Engineer: The target is a DUF6455 family protein from Paracoccaceae, and the site is a mostly helical patch of its surface.

The target sequence: MTHPLGDIRHHFMLSQSMAKVIGADLAHAVHEGRLSQQDWSDAVTRCRGCDWAQACEDWLVAQGEADAAAPATCANAALFRRLAS

The starting design, a 92-residue minibinder: DEEEEEEEEEEILEFFEKMVKKVVRKLRANGHPEAAKEAKDMIKDVIASFIKSRVKKMKKTKNKEERKEIRELIRADIKFFGGFMIKLFLNQ

The predicted pose of the binder on its target:
């Protein structure tokens, strides 16, 4: 049986926190045209499909500063890596 | 000048509220009234915080030309969030 996607608000906040920890400046990417409305919407939806939300949140809490490497389990790791470059 | 800064903030807030109404109307018109309510709540609880932070930075900027540029970026951010929210909630 398929479960509903995770909460939109929760996963928006998780994806924002992940971007910040990795050093991917989402606002800057938007202003440069590197992240569209659809791109950001898709990223949040991918995060909502992730089964690791609690572990992700715990990992994010453990990080103190930016410039951590994205965990391999993050559904948006490739995106954030691209935006951080 | 505090009065000028308050007027600039008020104009941004009015533009923000127009964006909220547009998002709600768009989602309802697409047959998603429950999503429209959720989007409205999220915008007011989360996105407003992001915009208020940018307004605070604007109000700390004394150079009038730089402040105008920040205001224009804030308006662009508001438009961006509106479209993003519509797309996000239509994917439900």
């Amino acid at each position: 049986m398929t479960h509903p996607l995770g909460d939109i608000r929760h996963h928006f906040m998780l994806s924002q926190s992940m971007a910040k920890v990795i050093g991917a400046d989402l606002a800057h990417a938007v202003h440069e045209g590197r992240l569209s409305q659809q791109d950001w919407s898709d990223a949040v939806t991918r995060c909502r499909g992730c089964d690791w939300a609690q572990a992700c949140e715990d990992w994010l809490v453990a990080q103190g500063e930016a410039d951590a490497a994205a965990p391999a389990t993050c559904a948006n790791a490739a995106l954030f890596r691209r935006l951080a470059s | 000048d505090e009065e000028e800064e308050e007027e600039e903030e008020e104009e941004i807030l009015e533009f923000f509220e127009k964006m909220v109404k547009k998002v709600v109307r768009k989602l309802r018109a697409n047959g998603h009234p429950e999503a429209a309510k959720e989007a409205k709540d999220m915008i007011k609880d989360v996105i407003a915080s992001f915009i208020k932070s940018r307004v605070k930075k604007m109000k700390k900027t004394k150079n009038k030309e730089e402040r105008k540029e920040i205001r224009e970026l804030i308006r662009a951010d508001i438009k961006f969030f509106g479209g993003f929210m519509i797309k996000l909630f239509l994917n439900q």

How do they meet?

Analyst: The binder's second helix lies against target Ile8, Arg9, Phe12 and Gln16, while its third reaches from target Val30 and His31 across Gln37, Trp40, Ser41 and Val44. All structures and binding changes here are computed predictions, not laboratory measurements.

Engineer: The first mutant changes lysine 87 to leucine and phenylalanine 89 to alanine. Binder Lys87 hydrogen-bonds to target Gln37 and touches Gln38, while Phe89 rests on target Ile8. What happens?

Analyst: Predicted affinity decreases sharply, and no reliable binding arrangement emerges. Losing either the polar contact or the hydrophobic cover could be responsible.

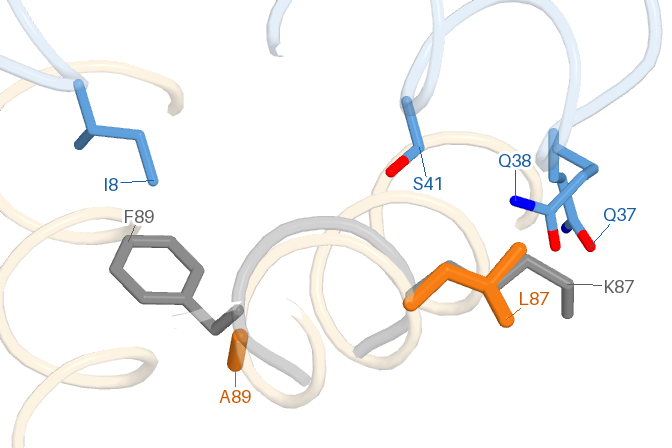
Lysine 87 to leucine and phenylalanine 89 to alanine, with old side chains gray, new ones orange, and target Ile8, Gln37, Gln38 and Ser41 blue. These views use one predicted model apiece and draw its polar contacts as dashes; the discussion ignores those that don't recur across predictions.

Engineer: What about methionine 42 to glutamate with lysine 79 to leucine? The methionine contacts target Ile8, Arg9 and Phe12, and the lysine grazes Gln37.

Analyst: The pair is predicted to be very damaging, leaving the binder's placement uncertain. A charge beside target Ile8 and Phe12 is plausibly costly, though its effect isn't isolated.

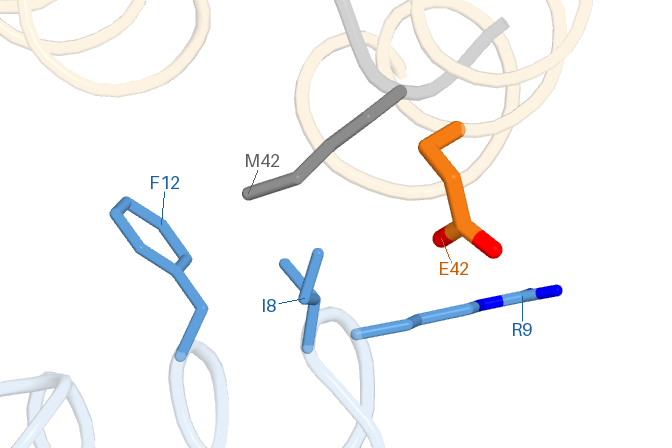
Methionine 42 to glutamate, with target Ile8, Arg9 and Phe12.

Engineer: Next come phenylalanine 84 to glutamine and leucine 88 to phenylalanine. Binder Phe84 touches target Phe12, Gln37, Trp40, Ser41 and Val44, while Leu88 meets target Ile8, Ser41 and Val44.

Analyst: This mutant comes out far behind in the prediction, without a dependable complex. It may suffer from polarity at 84, crowding at 88, or both.

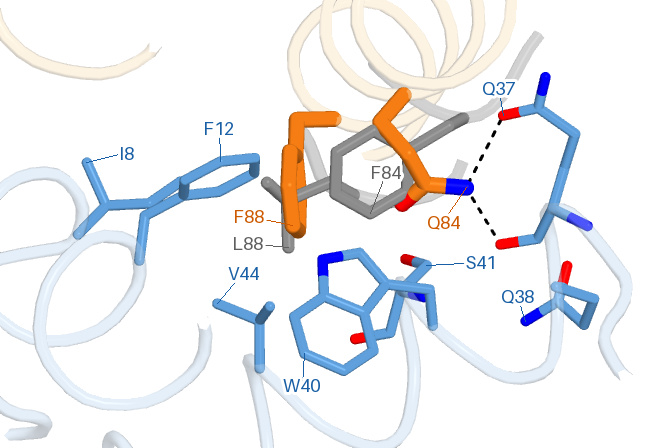
Phenylalanine 84 to glutamine and leucine 88 to phenylalanine, with target residues including Ile8, Phe12, Trp40 and Val44.

Engineer: And isoleucine 70 to phenylalanine, at a third-helix position with no consistent target contact?

Analyst: It is predicted to be tolerated, with no gain, so it isn't kept. The ring finds no lasting partner either, which probably explains why little changes, although binder Phe84 loses contact with target Gln37.

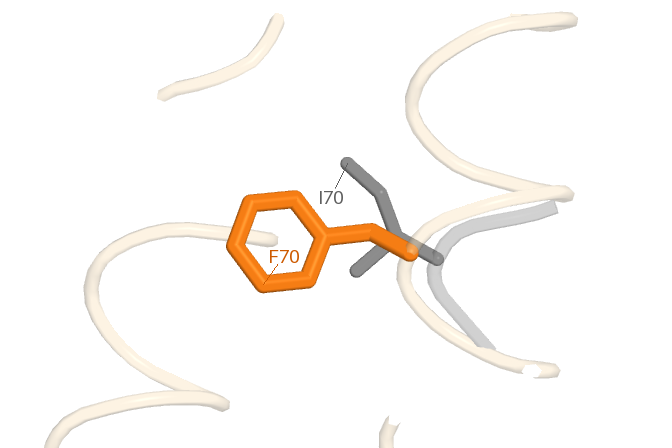
Isoleucine 70 to phenylalanine, with no target residue near enough to draw.

Engineer: How about methionine 42 to threonine and aspartate 45 to glutamate? The methionine covers target Ile8, Arg9 and Phe12, and the aspartate forms a salt bridge with that arginine.

Analyst: Predicted binding is reduced. Glutamate keeps the salt bridge, but threonine makes no sustained contact, so the shorter side chain at 42 is the likelier cause.

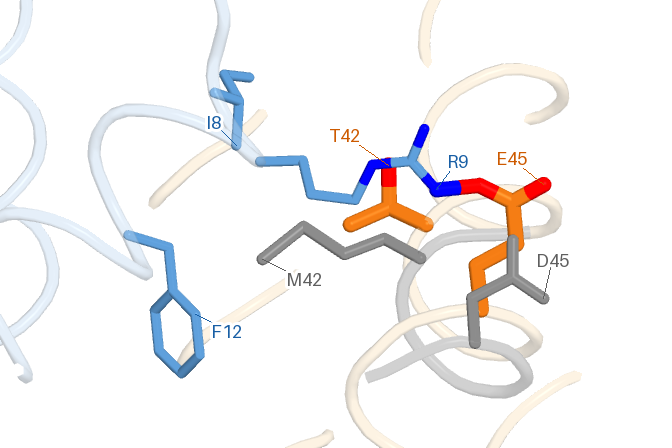
Methionine 42 to threonine and aspartate 45 to glutamate, with target Ile8, Arg9 and Phe12.

Engineer: Suppose methionine 42 to glutamate, at that same patch, comes with leucine 73 to tyrosine. The leucine lies against target His31.

Analyst: That is predicted to diminish binding greatly, and the binder has no trustworthy position. Both mutants with glutamate at 42 fare alike, suggesting that the spot needs a hydrophobic residue, though each carries another replacement.

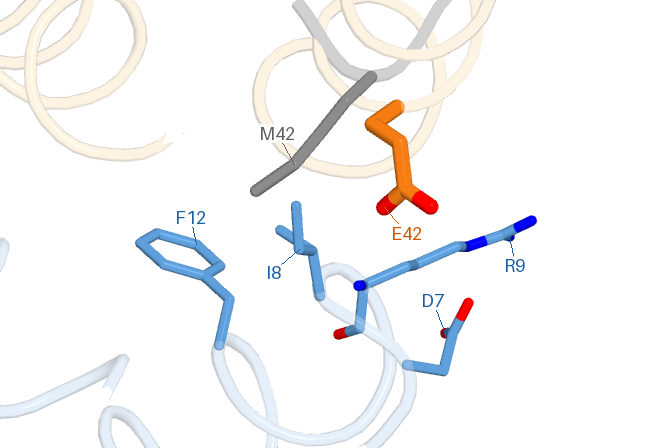
Methionine 42 to glutamate, with target Asp7, Ile8, Arg9 and Phe12.

Engineer: What does leucine 88 to arginine do alone? The leucine sits among target Ile8, Ser41 and Val44, with a backbone hydrogen bond to the serine.

Analyst: Predicted affinity decreases steeply, with no convincing bound arrangement. A long, charged side chain probably suits this largely nonpolar spot poorly.

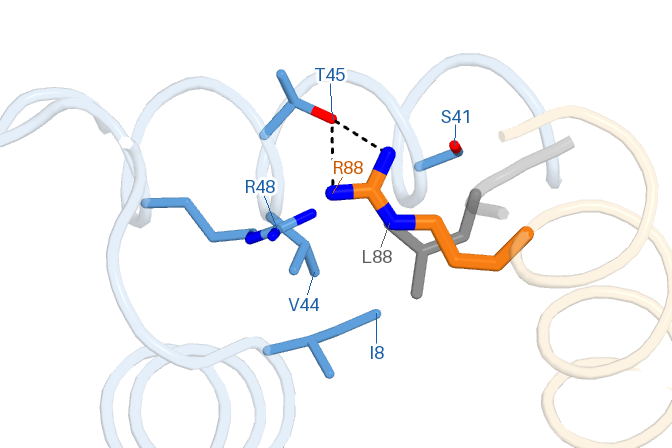
Leucine 88 to arginine, with target Ile8, Ser41, Val44, Thr45 and Arg48.

Engineer: Now take glutamate 69 to lysine and phenylalanine 84 to valine. The glutamate has no regular target partner, while the ring spans target Phe12, Gln37, Trp40, Ser41 and Val44.

Analyst: This comes out ahead in the prediction and becomes the best design so far. Lysine stays clear of the target, and valine touches only target Gln37 and Trp40. Binder Val46 and Phe81 now reach target Met13 and Phe12 respectively, and binder Lys79 gains a backbone hydrogen bond to target Gln37, while binder Asp77, Lys87 and Leu88 lose hydrogen bonds. A smaller residue at 84 may let the helices settle differently, but the charge reversal could also contribute.

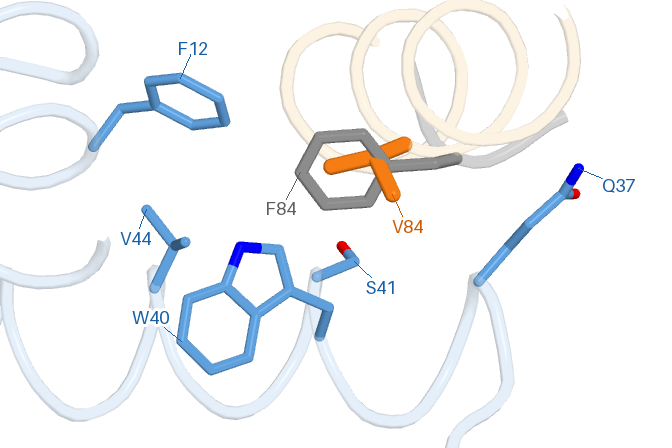
Phenylalanine 84 to valine, with target Phe12, Gln37, Trp40, Ser41 and Val44.

Engineer: With both carried forward, what about glutamate 72 to glycine? That third-helix residue has no stable target contact.

Analyst: Predicted binding is essentially unchanged, and the replacement is left behind. Glycine doesn't engage the target either, so there is probably little to lose.

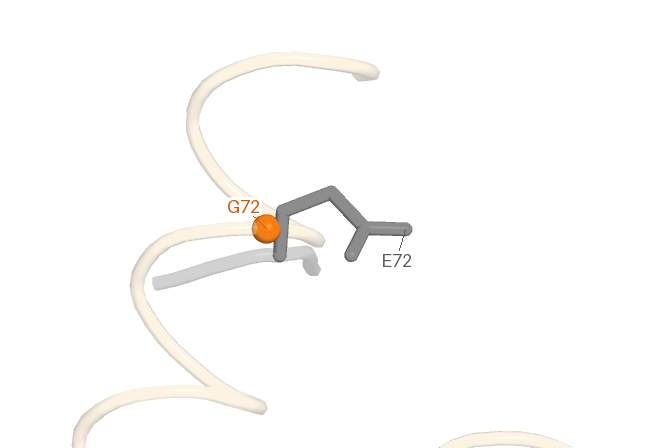
Glutamate 72 to glycine, with no target residue close enough to show.

Engineer: And phenylalanine 80 to glutamine with phenylalanine 81 to arginine? The first ring contacts target Val30, Ser36, Gln37 and Trp40, and the second contacts Phe12 and Gln16.

Analyst: Together they are predicted to be severely damaging, and the complex is poorly defined. Two polar replacements likely strip out the interface's hydrophobic center, though their effects can't be separated.

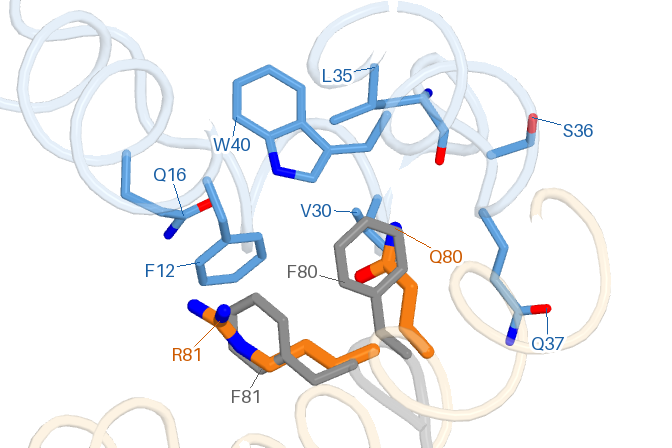
Phenylalanine 80 to glutamine and phenylalanine 81 to arginine, overlaid on the earlier design's pose, with target residues including Phe12, Gln16, Val30 and Trp40.

Engineer: What of valine 84 to isoleucine and glutamine 92 to tryptophan? The valine meets target Gln37 and Trp40, and the glutamine, in the binder's tail, meets target Ile8.

Analyst: The mutant comes out behind in the prediction. Isoleucine adds contact with target Ser41 and tryptophan stays on Ile8, but binder Phe81 loses target Gln16. Extra bulk at either position may disturb the fit.

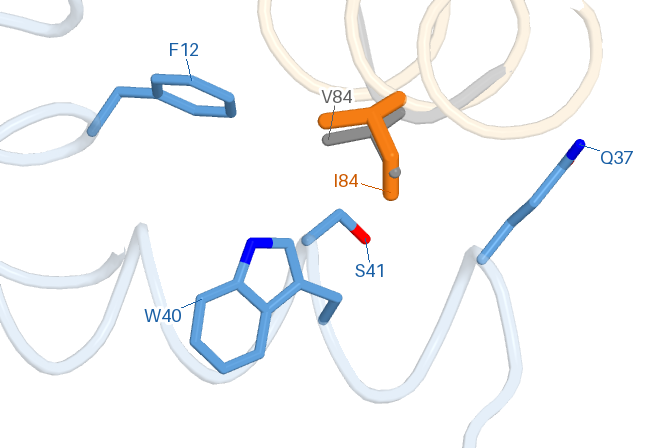
Valine 84 to isoleucine, with target Phe12, Gln37, Trp40 and Ser41.

Engineer: How does lysine 87 to proline fare? The lysine now lies along target Gln37, Gln38 and Ser41.

Analyst: Predicted binding is greatly reduced, with no credible docking. Proline lacks the backbone hydrogen a helix needs, so it probably distorts the third helix besides removing the lysine's contacts.

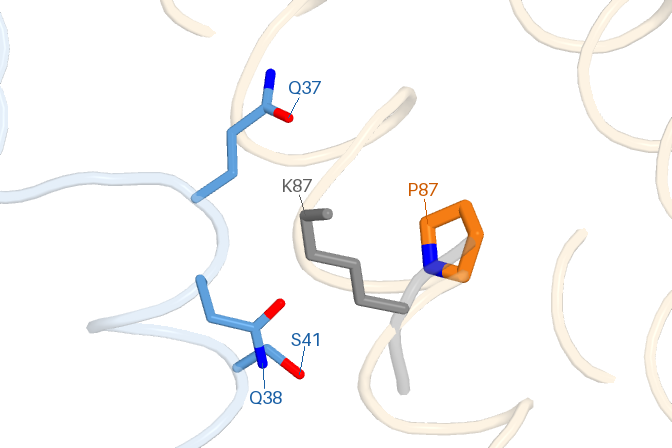
Lysine 87 to proline, overlaid on the earlier design's pose, with target Gln37, Gln38 and Ser41.

Engineer: Consider glycine 83 to threonine and valine 84 to glutamine. The glycine just brushes target Gln37, which the valine contacts along with Trp40.

Analyst: Predicted affinity decreases substantially. Threonine leans on target Gln37, while glutamine touches Trp40 and hydrogen-bonds to Gln37 and the backbones of Gln37 and Ser41. However, binder Lys79 loses its backbone hydrogen bond, and Lys87 loses target Gln38. The new bonds may not repay the cost of burying polar groups, or threonine may crowd the interface.

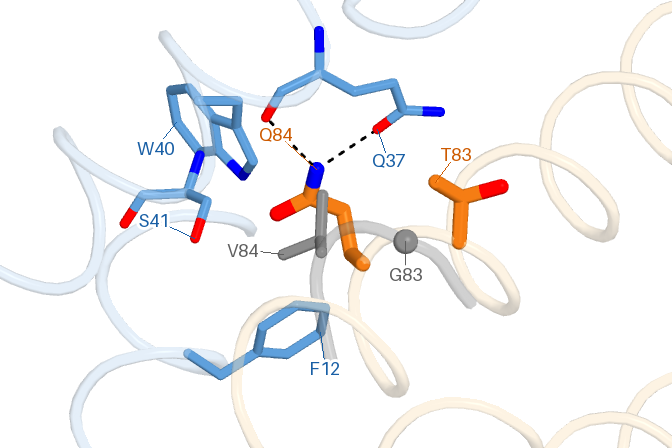
Glycine 83 to threonine and valine 84 to glutamine, with target Phe12, Gln37, Trp40 and Ser41.

Engineer: What about phenylalanine 50 to isoleucine and leucine 73 to valine? The second-helix ring rests against target Phe12 and Gln16, while the leucine now lacks a persistent contact.

Analyst: The pair is predicted to be advantageous, and both join the best design so far. Isoleucine only skims target Phe12 and Gln16, and valine scarcely reaches Ala27. These light contacts don't explain the gain.

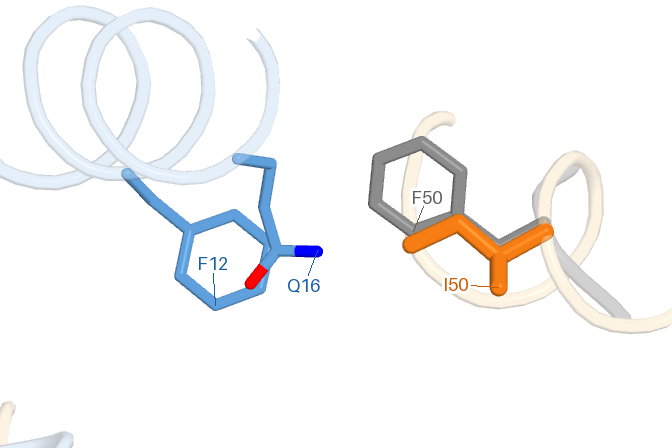
Phenylalanine 50 to isoleucine, with target Phe12 and Gln16.

Engineer: And aspartate 77 to asparagine? This third-helix aspartate makes only glancing contact with target Ala27.

Analyst: It is predicted to boost binding and is kept. Asparagine hydrogen-bonds to the backbone of target Ala27 and nestles against Ala27 and Val30. Binder Arg54 and Val73 also settle onto that alanine, and binder Ile50 onto target Gln16. A neutral amide can donate a hydrogen bond where aspartate cannot, which likely permits a closer fit.

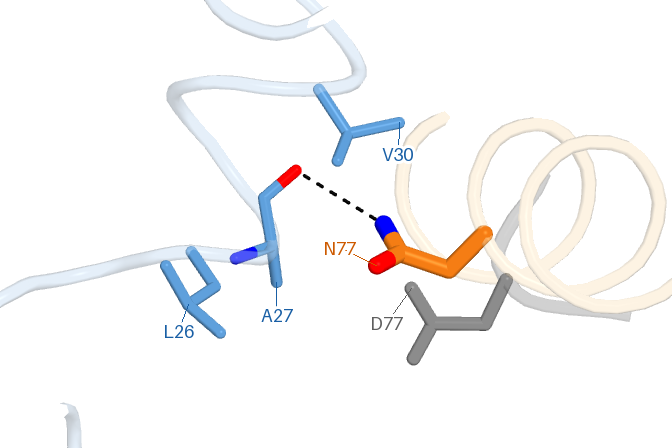
Aspartate 77 to asparagine, with target Leu26, Ala27 and Val30.

Engineer: What happens with glutamate 72 to aspartate and leucine 88 to phenylalanine? The glutamate now grazes target His31, and the leucine still meets Ile8, Ser41 and Val44.

Analyst: In the prediction, this falls far behind the best design so far. Aspartate keeps the faint contact, while the ring touches target Ile8, Phe12, Val44 and Arg48. Binder Phe81 and Val84 gain contacts, but Ile47, Ile50 and Lys79 lose theirs with target Phe12, Gln16 and Gln37 respectively. The larger ring may shift the helices, although it isn't the only replacement.

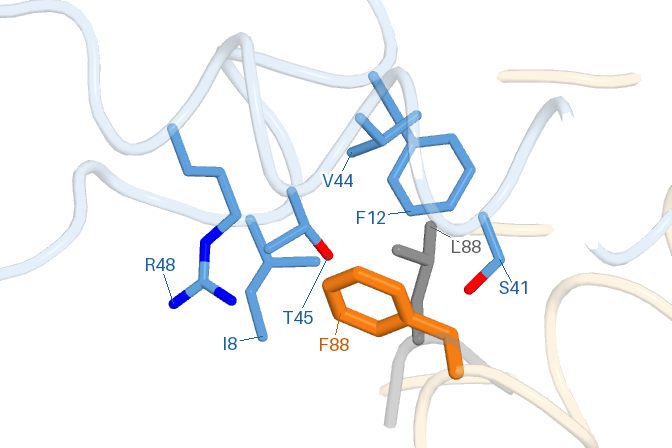
Leucine 88 to phenylalanine, with target residues including Ile8, Phe12, Val44 and Arg48.

Engineer: Which design is best overall?

Analyst: The one combining phenylalanine 50 to isoleucine, glutamate 69 to lysine, leucine 73 to valine, aspartate 77 to asparagine and phenylalanine 84 to valine. Its predicted binding is greatly improved over the start, and its interface is modelled with confidence.

Its sequence: DEEEEEEEEEEILEFFEKMVKKVVRKLRANGHPEAAKEAKDMIKDVIASIIKSRVKKMKKTKNKEERKKIREVIRANIKFFGGVMIKLFLNQ

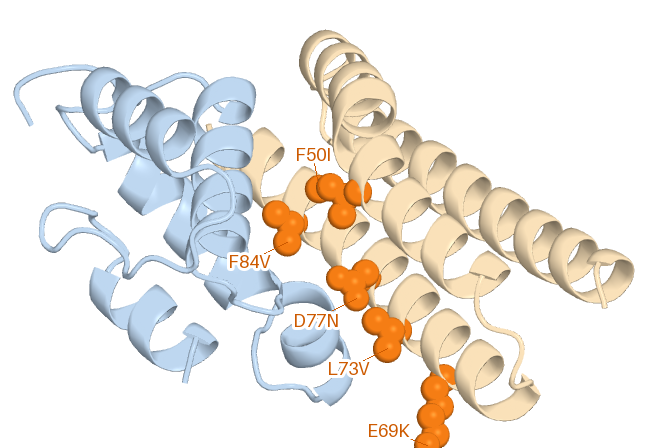
The whole final complex, with the target pale blue, the binder pale orange, and side chains that differ from the start as orange spheres.

Engineer: So what does this target want from a binder?

Analyst: The predictions favor a hydrophobic core, with binder Met42 over target Ile8 and Phe12, Phe80 against target Val30 and Trp40, and Phe81 on target Phe12. Size seems to matter, with compact valine favored at 84 and leucine at 88. Around that core, they favor neutral Asn77 bonding to the backbone of target Ala27, and they retain binder Lys87 beside target Gln37 and Gln38, plus salt bridges from binder Asp45 and Arg54 to target Arg9 and Asp25 respectively.

They disfavor polar or charged replacements at 42, 80, 81, 84 and 88, extra bulk at 84 or 88, and proline at 87. The evidence is clearest for asparagine at 77 and against proline at 87 and arginine at 88, since the other preferences rest on paired replacements.